Interviewer: The target is a carrier domain-containing protein from Streptomyces: MLDTEFEKILLTVLRTSASETPLGPDSDLRAAGLSSIGTIDLLMRLEERYGVKFPDSALNGRTFATPRALWDVLETYRAKA

The starting binder is a nanobody, numbered sequentially along its chain: EVQLVESGGGLVQAGGSLRLSCAASGSISSFDSQGWYRQAPGKQRVVVASILYGGPPSYSNSVKGRFTISRDNAKNTVYLQMNSLKPEDTAVYYCWLMLPDGSLYWGQGTQVTVSS

Backbone model:
């Protein structure tokens, strides 16, 4: 996984049904159980934990499609701080 | 492009009621979810109520039984009826809208202050 704390937050939000499908960096997050409300929760947790604010242009389905996509965006705005 | 405008906040005494509104502008043919979150000073943001398209409302335990979320499809407006308000409900309340393509929008927030 990309980062230990990031993975912990992601798994917490997913609260997946038994993790029968292991989560990798390119896993489809919707297929892994990320709901619309879970996406909101995930975003808020990441912004608080990493001290970032996602701009409106990053708030789309591509960003939340996989752990890698989300982490890459997070890293982009984390570095600008 | 979608814009959300919250209204209905204000100062109210404990035990009182307020109704928040979140009006969406722009072309909205469908949505994935709408809802409300709040943030009190120095606290983390917390989702308080939500509606999924085609699904029932959901509430946090702290507001269950006191708050009611509803939607007027004709006006593209979501409401939060807040009854039996407590000082701990004091916060800025924000609405969100998530479209089926994953696009996410927030409002500017409306202040709710509950005095004892």

Designer: All structures and binding effects here are computed predictions, not experimental measurements.

Interviewer: The first variant carries S50L, P100Y and S103N. Binder S50 rests against target I37, while P100 grazes target R30 and S103 grazes target L59, N60 and G61. Is this a downgrade from the starting design?

Designer: Yes, a predicted downgrade. The variant has no reliable placement on the target, so its contacts can't be read. Leucine may crowd target I37, but any of the swaps could be responsible. The starting design remains the running best.

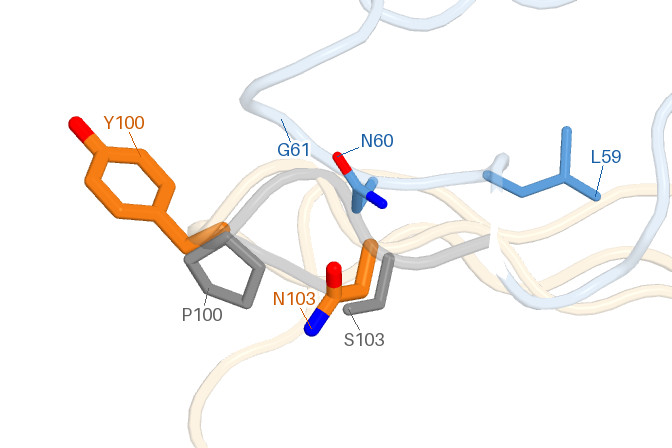
S103N and P100Y near target L59, N60 and G61, with old side chains gray, new ones orange and target residues blue. Dashes in these pictures mark polar contacts in a single prediction; the text counts only contacts that most of the models share.

Interviewer: Take S33T, L52Q, D101S and S103F. Binder S33 hydrogen-bonds to target S36, L52 leans on target I37, and D101 and S103 skim the target loop around G61. Does this bind better or worse than the running best?

Designer: Much worse, the prediction says, and the binding arrangement is uncertain. Threonine keeps a hydroxyl but adds a branch, and phenylalanine adds considerable bulk. Either might fit poorly, though the swaps can't be separated.

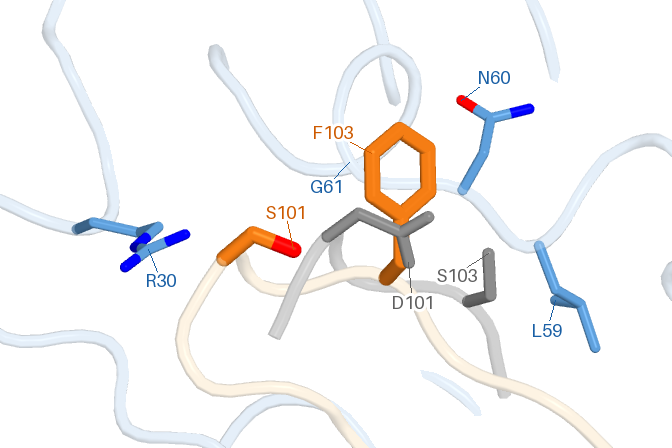
S103F and D101S beside target R30, L59, N60 and G61.

Interviewer: Now S33D, Q34M, S103T and L104I. Binder S33 has its bond to target S36, Q34 has no steady contact, and S103 brushes the loop. L104 sits against target I40 and L59, with a backbone hydrogen bond to L59. Do these swaps reduce binding?

Designer: No, predicted binding increases greatly, making this the running best. Binder D33 keeps the hydrogen bond and also presses against target S36, plausibly because a carboxylate is a good acceptor for serine's hydroxyl. I104 preserves leucine's contacts, T103 only grazes the loop, and M34 makes no steady contact. Binder V47, in the framework, now meets target I37, I40 and D41, while L52 leaves I37. That suggests a slight reseating, which no single swap can claim.

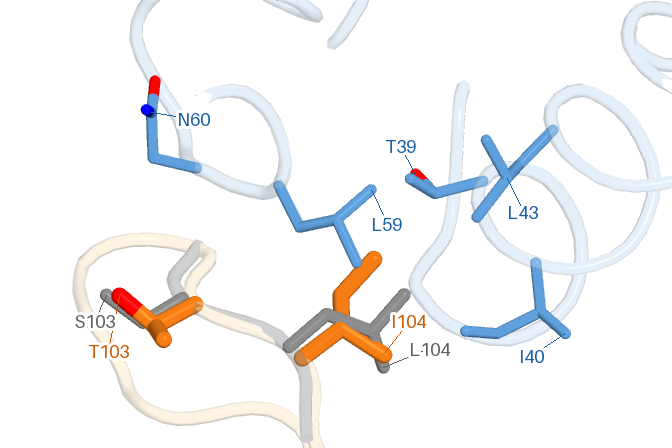
L104I and S103T with target T39, I40, L43, L59 and N60.

Interviewer: Consider D33E, D101E and G102D. Binder D33 holds target S36, D101 bonds backbone to backbone with target G61, and G102 lightly touches that loop. Is affinity left intact?

Designer: No, predicted affinity drops sharply. Both glutamates keep the earlier contacts, and binder D102 gains a salt bridge to target R30 and contact with N60 and G61. But binder W96 loses target S36, I104 loses its backbone bond to target L59, and W106 loses L59 too. The new contacts may come at the cost of displacing CDR3, the binder's third variable loop.

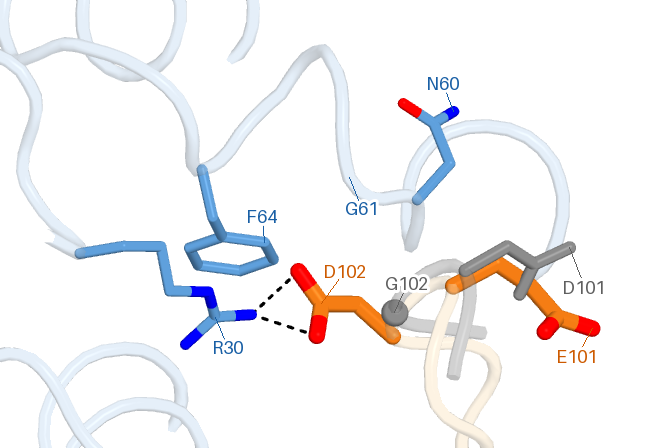
G102D and D101E with target R30, N60, G61 and F64.

Interviewer: What about S50N, L52F, G102Y and I104S? Binder S50 touches target I37, L52 just reaches target S36, G102 skims the loop, and I104 lies against target I40 and L59. Should we consider that a downgrade?

Designer: Yes, a large predicted one, with no trustworthy docked structure. Serine at 104 removes hydrocarbon from a greasy contact, and tyrosine at 102 removes glycine's flexibility. Both are plausible causes, neither isolated.

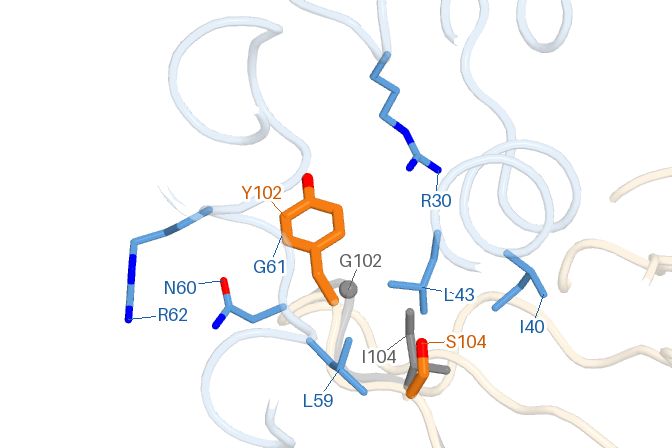
G102Y and I104S, overlaid on the earlier design's pose, near target I40, L43, L59, N60 and G61.

Interviewer: I'm weighing S50W with W96Y. Binder S50 contacts target I37, and W96 spans target S36, I37 and I40. Better or worse than the running best?

Designer: Worse; modelled binding falls a long way. Binder W50 still touches target I37, but Y96 keeps only I40, and binder V47 loses target D41. Tyrosine's smaller ring probably can't cover the helix surface that tryptophan does, though the added bulk at 50 may contribute.

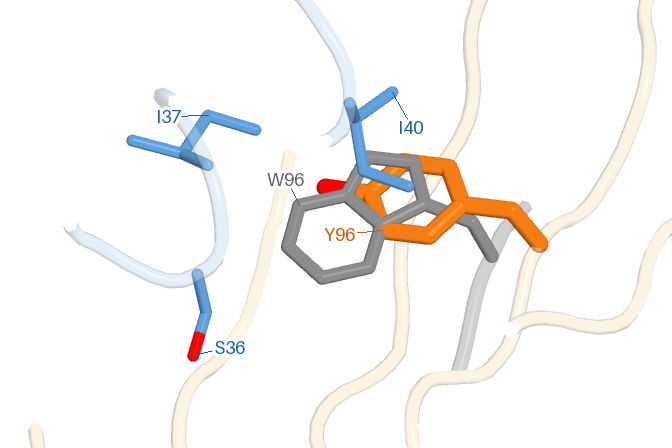
W96Y against target S36, I37 and I40.

Interviewer: Then D33E with W96F. Both original binder residues touch target S36, and W96 also covers I37 and I40. Does the pair reduce binding?

Designer: Yes, a steep reduction is predicted, and the complex is too uncertain for me to name contacts. Glutamate lengthens the side chain at 33 while phenylalanine shrinks the ring at 96, so the fit around target S36 could suffer from either.

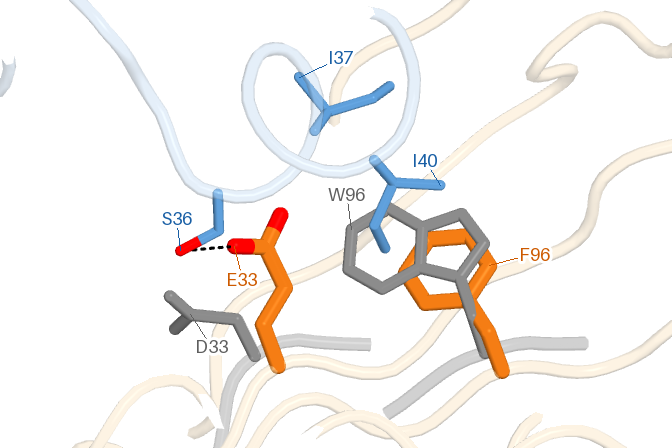
W96F and D33E with target S36, I37 and I40.

Interviewer: Next are D32Y, L52D and P100G. Binder L52 glances off target S36, while D32 and P100 have no steady contact. Does affinity stay intact?

Designer: Predicted affinity actually increases, and this becomes the running best. None of the new residues touches the target steadily, so contacts don't explain the gain. An effect on the binder's loop shapes is possible.

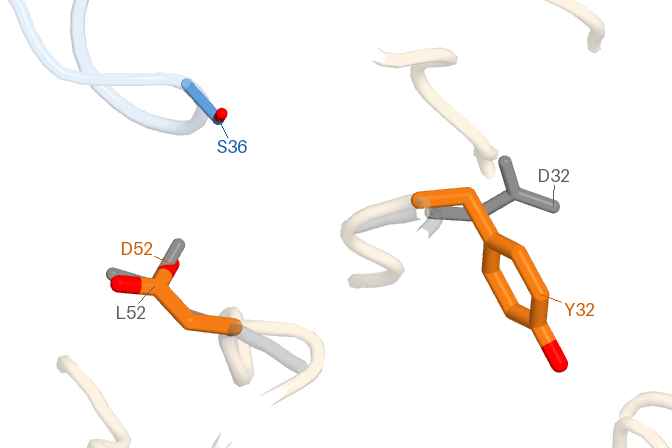
L52D and D32Y with target S36.

Interviewer: This variant has S50F, W96V and G102K. Binder S50 meets target I37, W96 covers target S36, I37 and I40, and G102 brushes target L59 through G61. Is it a downgrade from the running best?

Designer: Yes, a severe one in the prediction, with no dependable binding position. Valine has little of tryptophan's reach, and a ring added at 50 may be unable to replace it. Lysine at 102 could also disturb the loop.

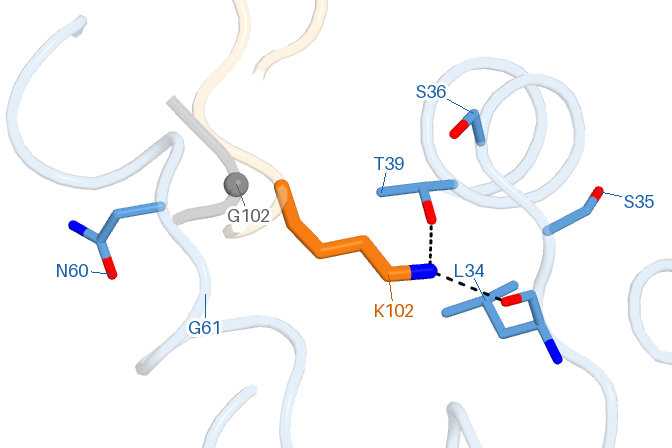
G102K with target S35, S36, T39, N60 and G61.

Interviewer: Suppose I order D33I, W96S, M98L and T103V. Binder D33, W96 and M98 all touch target S36. W96 also reaches I37 and I40, M98 reaches T39 and I40, and T103 grazes target L59 and N60. Would it bind better or worse?

Designer: Far worse, by prediction, and where it would sit is unclear. Isoleucine's side chain can't hydrogen-bond to target S36, and serine gives up tryptophan's broad surface, so several supports probably go together.

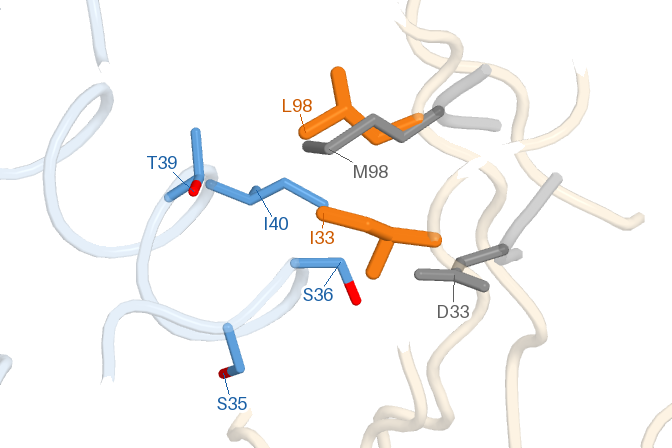
M98L and D33I near target S35, S36, T39 and I40.

Interviewer: How about W96N, T103A and I104V? Binder W96 lies across target S36, I37 and I40, T103 skims the loop, and I104 touches target I40 and L59. Is binding reduced?

Designer: Yes, computed binding is heavily reduced, and no convincing arrangement emerges. The side chains at 96 and 104 both shrink and one turns polar, which would likely leave target I40 poorly covered.

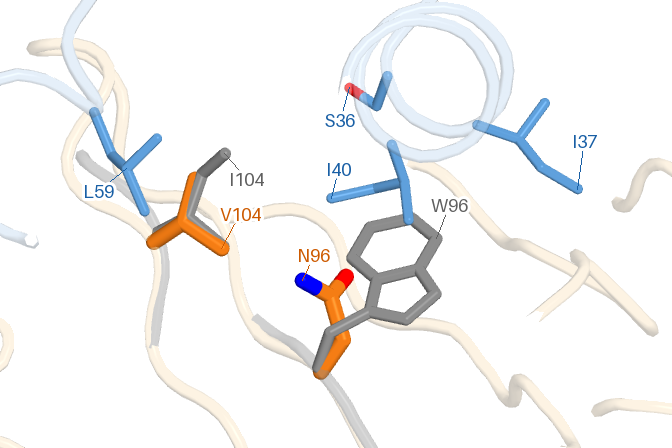
W96N and I104V, superimposed on the earlier design's pose, with target S36, I37, I40 and L59.

Interviewer: Now W96F, D101N and I104V. Binder W96 and I104 have those same contacts, and D101 has its backbone bond to target G61. Does affinity survive intact?

Designer: No, expected affinity plunges. Binder N101 keeps the bond, which needs no particular side chain. But F96 and V104 each hold only target I40, losing the helix's S36 and I37 and the loop's L59. Binder R45 also comes near target K53, another positive charge. I infer that being hydrophobic isn't enough here; size matters too.

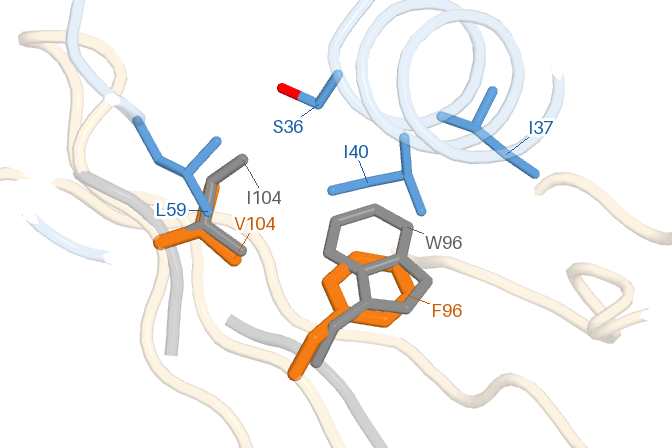
I104V and W96F with target S36, I37, I40 and L59.

Interviewer: Take P56S in CDR2 and L99A in CDR3. Neither original binder residue touches the target steadily. Would you call this a downgrade?

Designer: No, a predicted upgrade, and it becomes the running best. The new residues make no steady contact either, and binder M98 even loses target I40. The interface offers no explanation for the improvement.

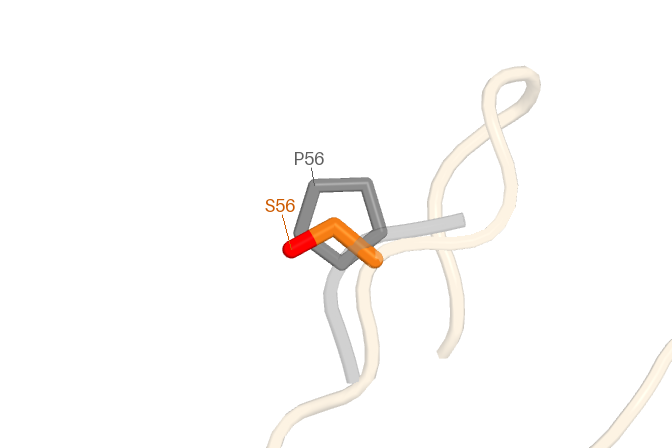
P56S, with no target residue close enough to draw.

Interviewer: Another variant combines S50R, S58T, M98L and I104V. Binder S50 touches target I37 and S58 grazes it. M98 lies on target S36 and T39, and I104 holds target I40 and L59. Better or worse?

Designer: Considerably worse in the model. Binder R50, T58 and V104 keep their predecessors' contacts, so valine can reach target L59 after all. L98 loses target T39, however, and W96 loses S36 and I37, although V47 gains target M44. Leucine's shorter reach or arginine's bulk may unsettle the fit along the helix.

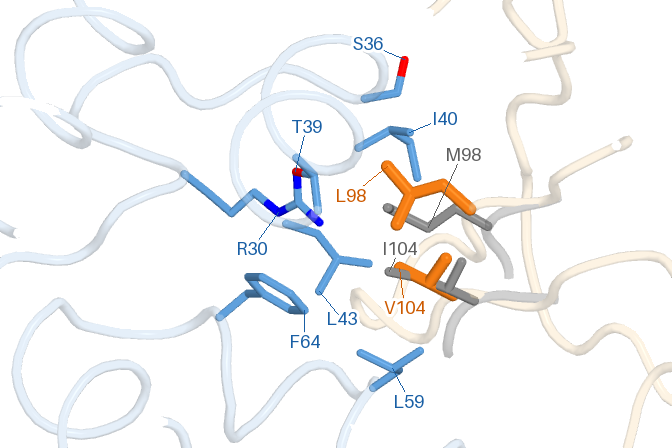
I104V and M98L with target S36, T39, I40, L43 and L59.

Interviewer: And W96F, M98F and G102T? Binder W96 covers target S36, I37 and I40, M98 touches S36 and T39, and G102 skims the target loop. Do they reduce binding?

Designer: Yes, the predicted loss is large. Binder F98 keeps methionine's contacts, and T102 nestles against target G61, hydrogen-bonding to its backbone. Yet F96 again holds only target I40, I104 loses target L59 entirely, and V47 loses target D41. As with G102D, a new bond at 102 accompanies a weaker hold on L59, hinting at a trade-off, though the smaller ring at 96 is also suspect.

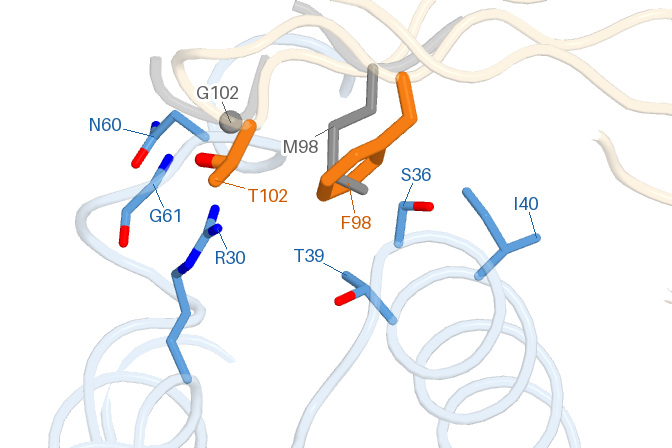
M98F and G102T with target S36, T39, I40, N60 and G61.

Interviewer: Consider S30R, Y32N and P57A, all at binder positions without steady target contact. Do they leave affinity intact?

Designer: Yes, predicted affinity is about the same. The replacements make no steady contact either, which may explain the tolerance. The running best stays as it is.

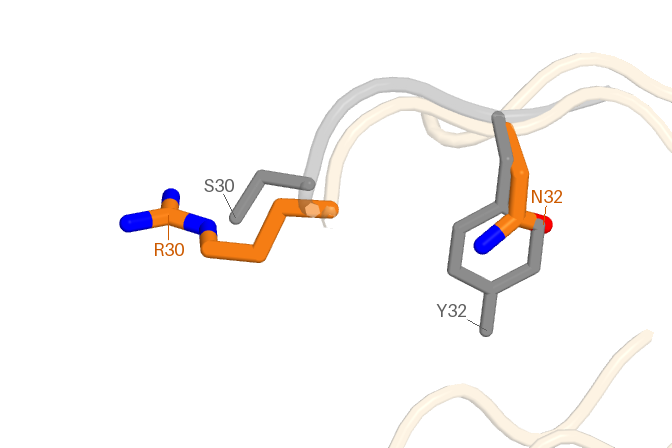
S30R and Y32N, with no target residue near enough to show.

Interviewer: Which design is best overall?

Designer: The one carrying D32Y, S33D, Q34M, L52D, P56S, L99A, P100G, S103T and L104I. It has a confidently modelled interface and is predicted to bind far better than the start: EVQLVESGGGLVQAGGSLRLSCAASGSISSFYDMGWYRQAPGKQRVVVASIDYGGSPSYSNSVKGRFTISRDNAKNTVYLQMNSLKPEDTAVYYCWLMAGDGTIYWGQGTQVTVSS

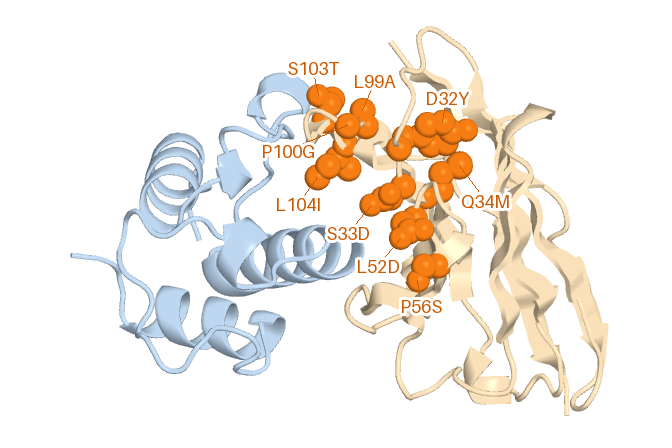
The final complex, with the target pale blue, the binder pale orange and side chains that differ from the start as orange spheres.

Interviewer: What does this target want from a binder?

Designer: The predictions favor broad hydrophobic cover of the helical surface around target I37 and I40. Binder W96 is central, since every variant replacing it fares far worse, though always alongside other swaps. Around it, they favor a short hydrogen-bond acceptor, D33, for target S36, a flexible M98 reaching target T39, and a small S50 beside target I37.

At the target loop, they favor binder I104 against I40 and L59, backbone bonds from I104 to L59 and D101 to G61, and glycine at 102. The framework matters too: binder V47 and W106 share target I40, Y37 and R45 meet target M44, Q44 touches target E48, and R45 forms a salt bridge with target E47.

They disfavor variants that shrink 96, enlarge 50, or gain polar contacts at 102 while loosening the hold on target L59. Loop positions outside the interface appear to offer more room for change.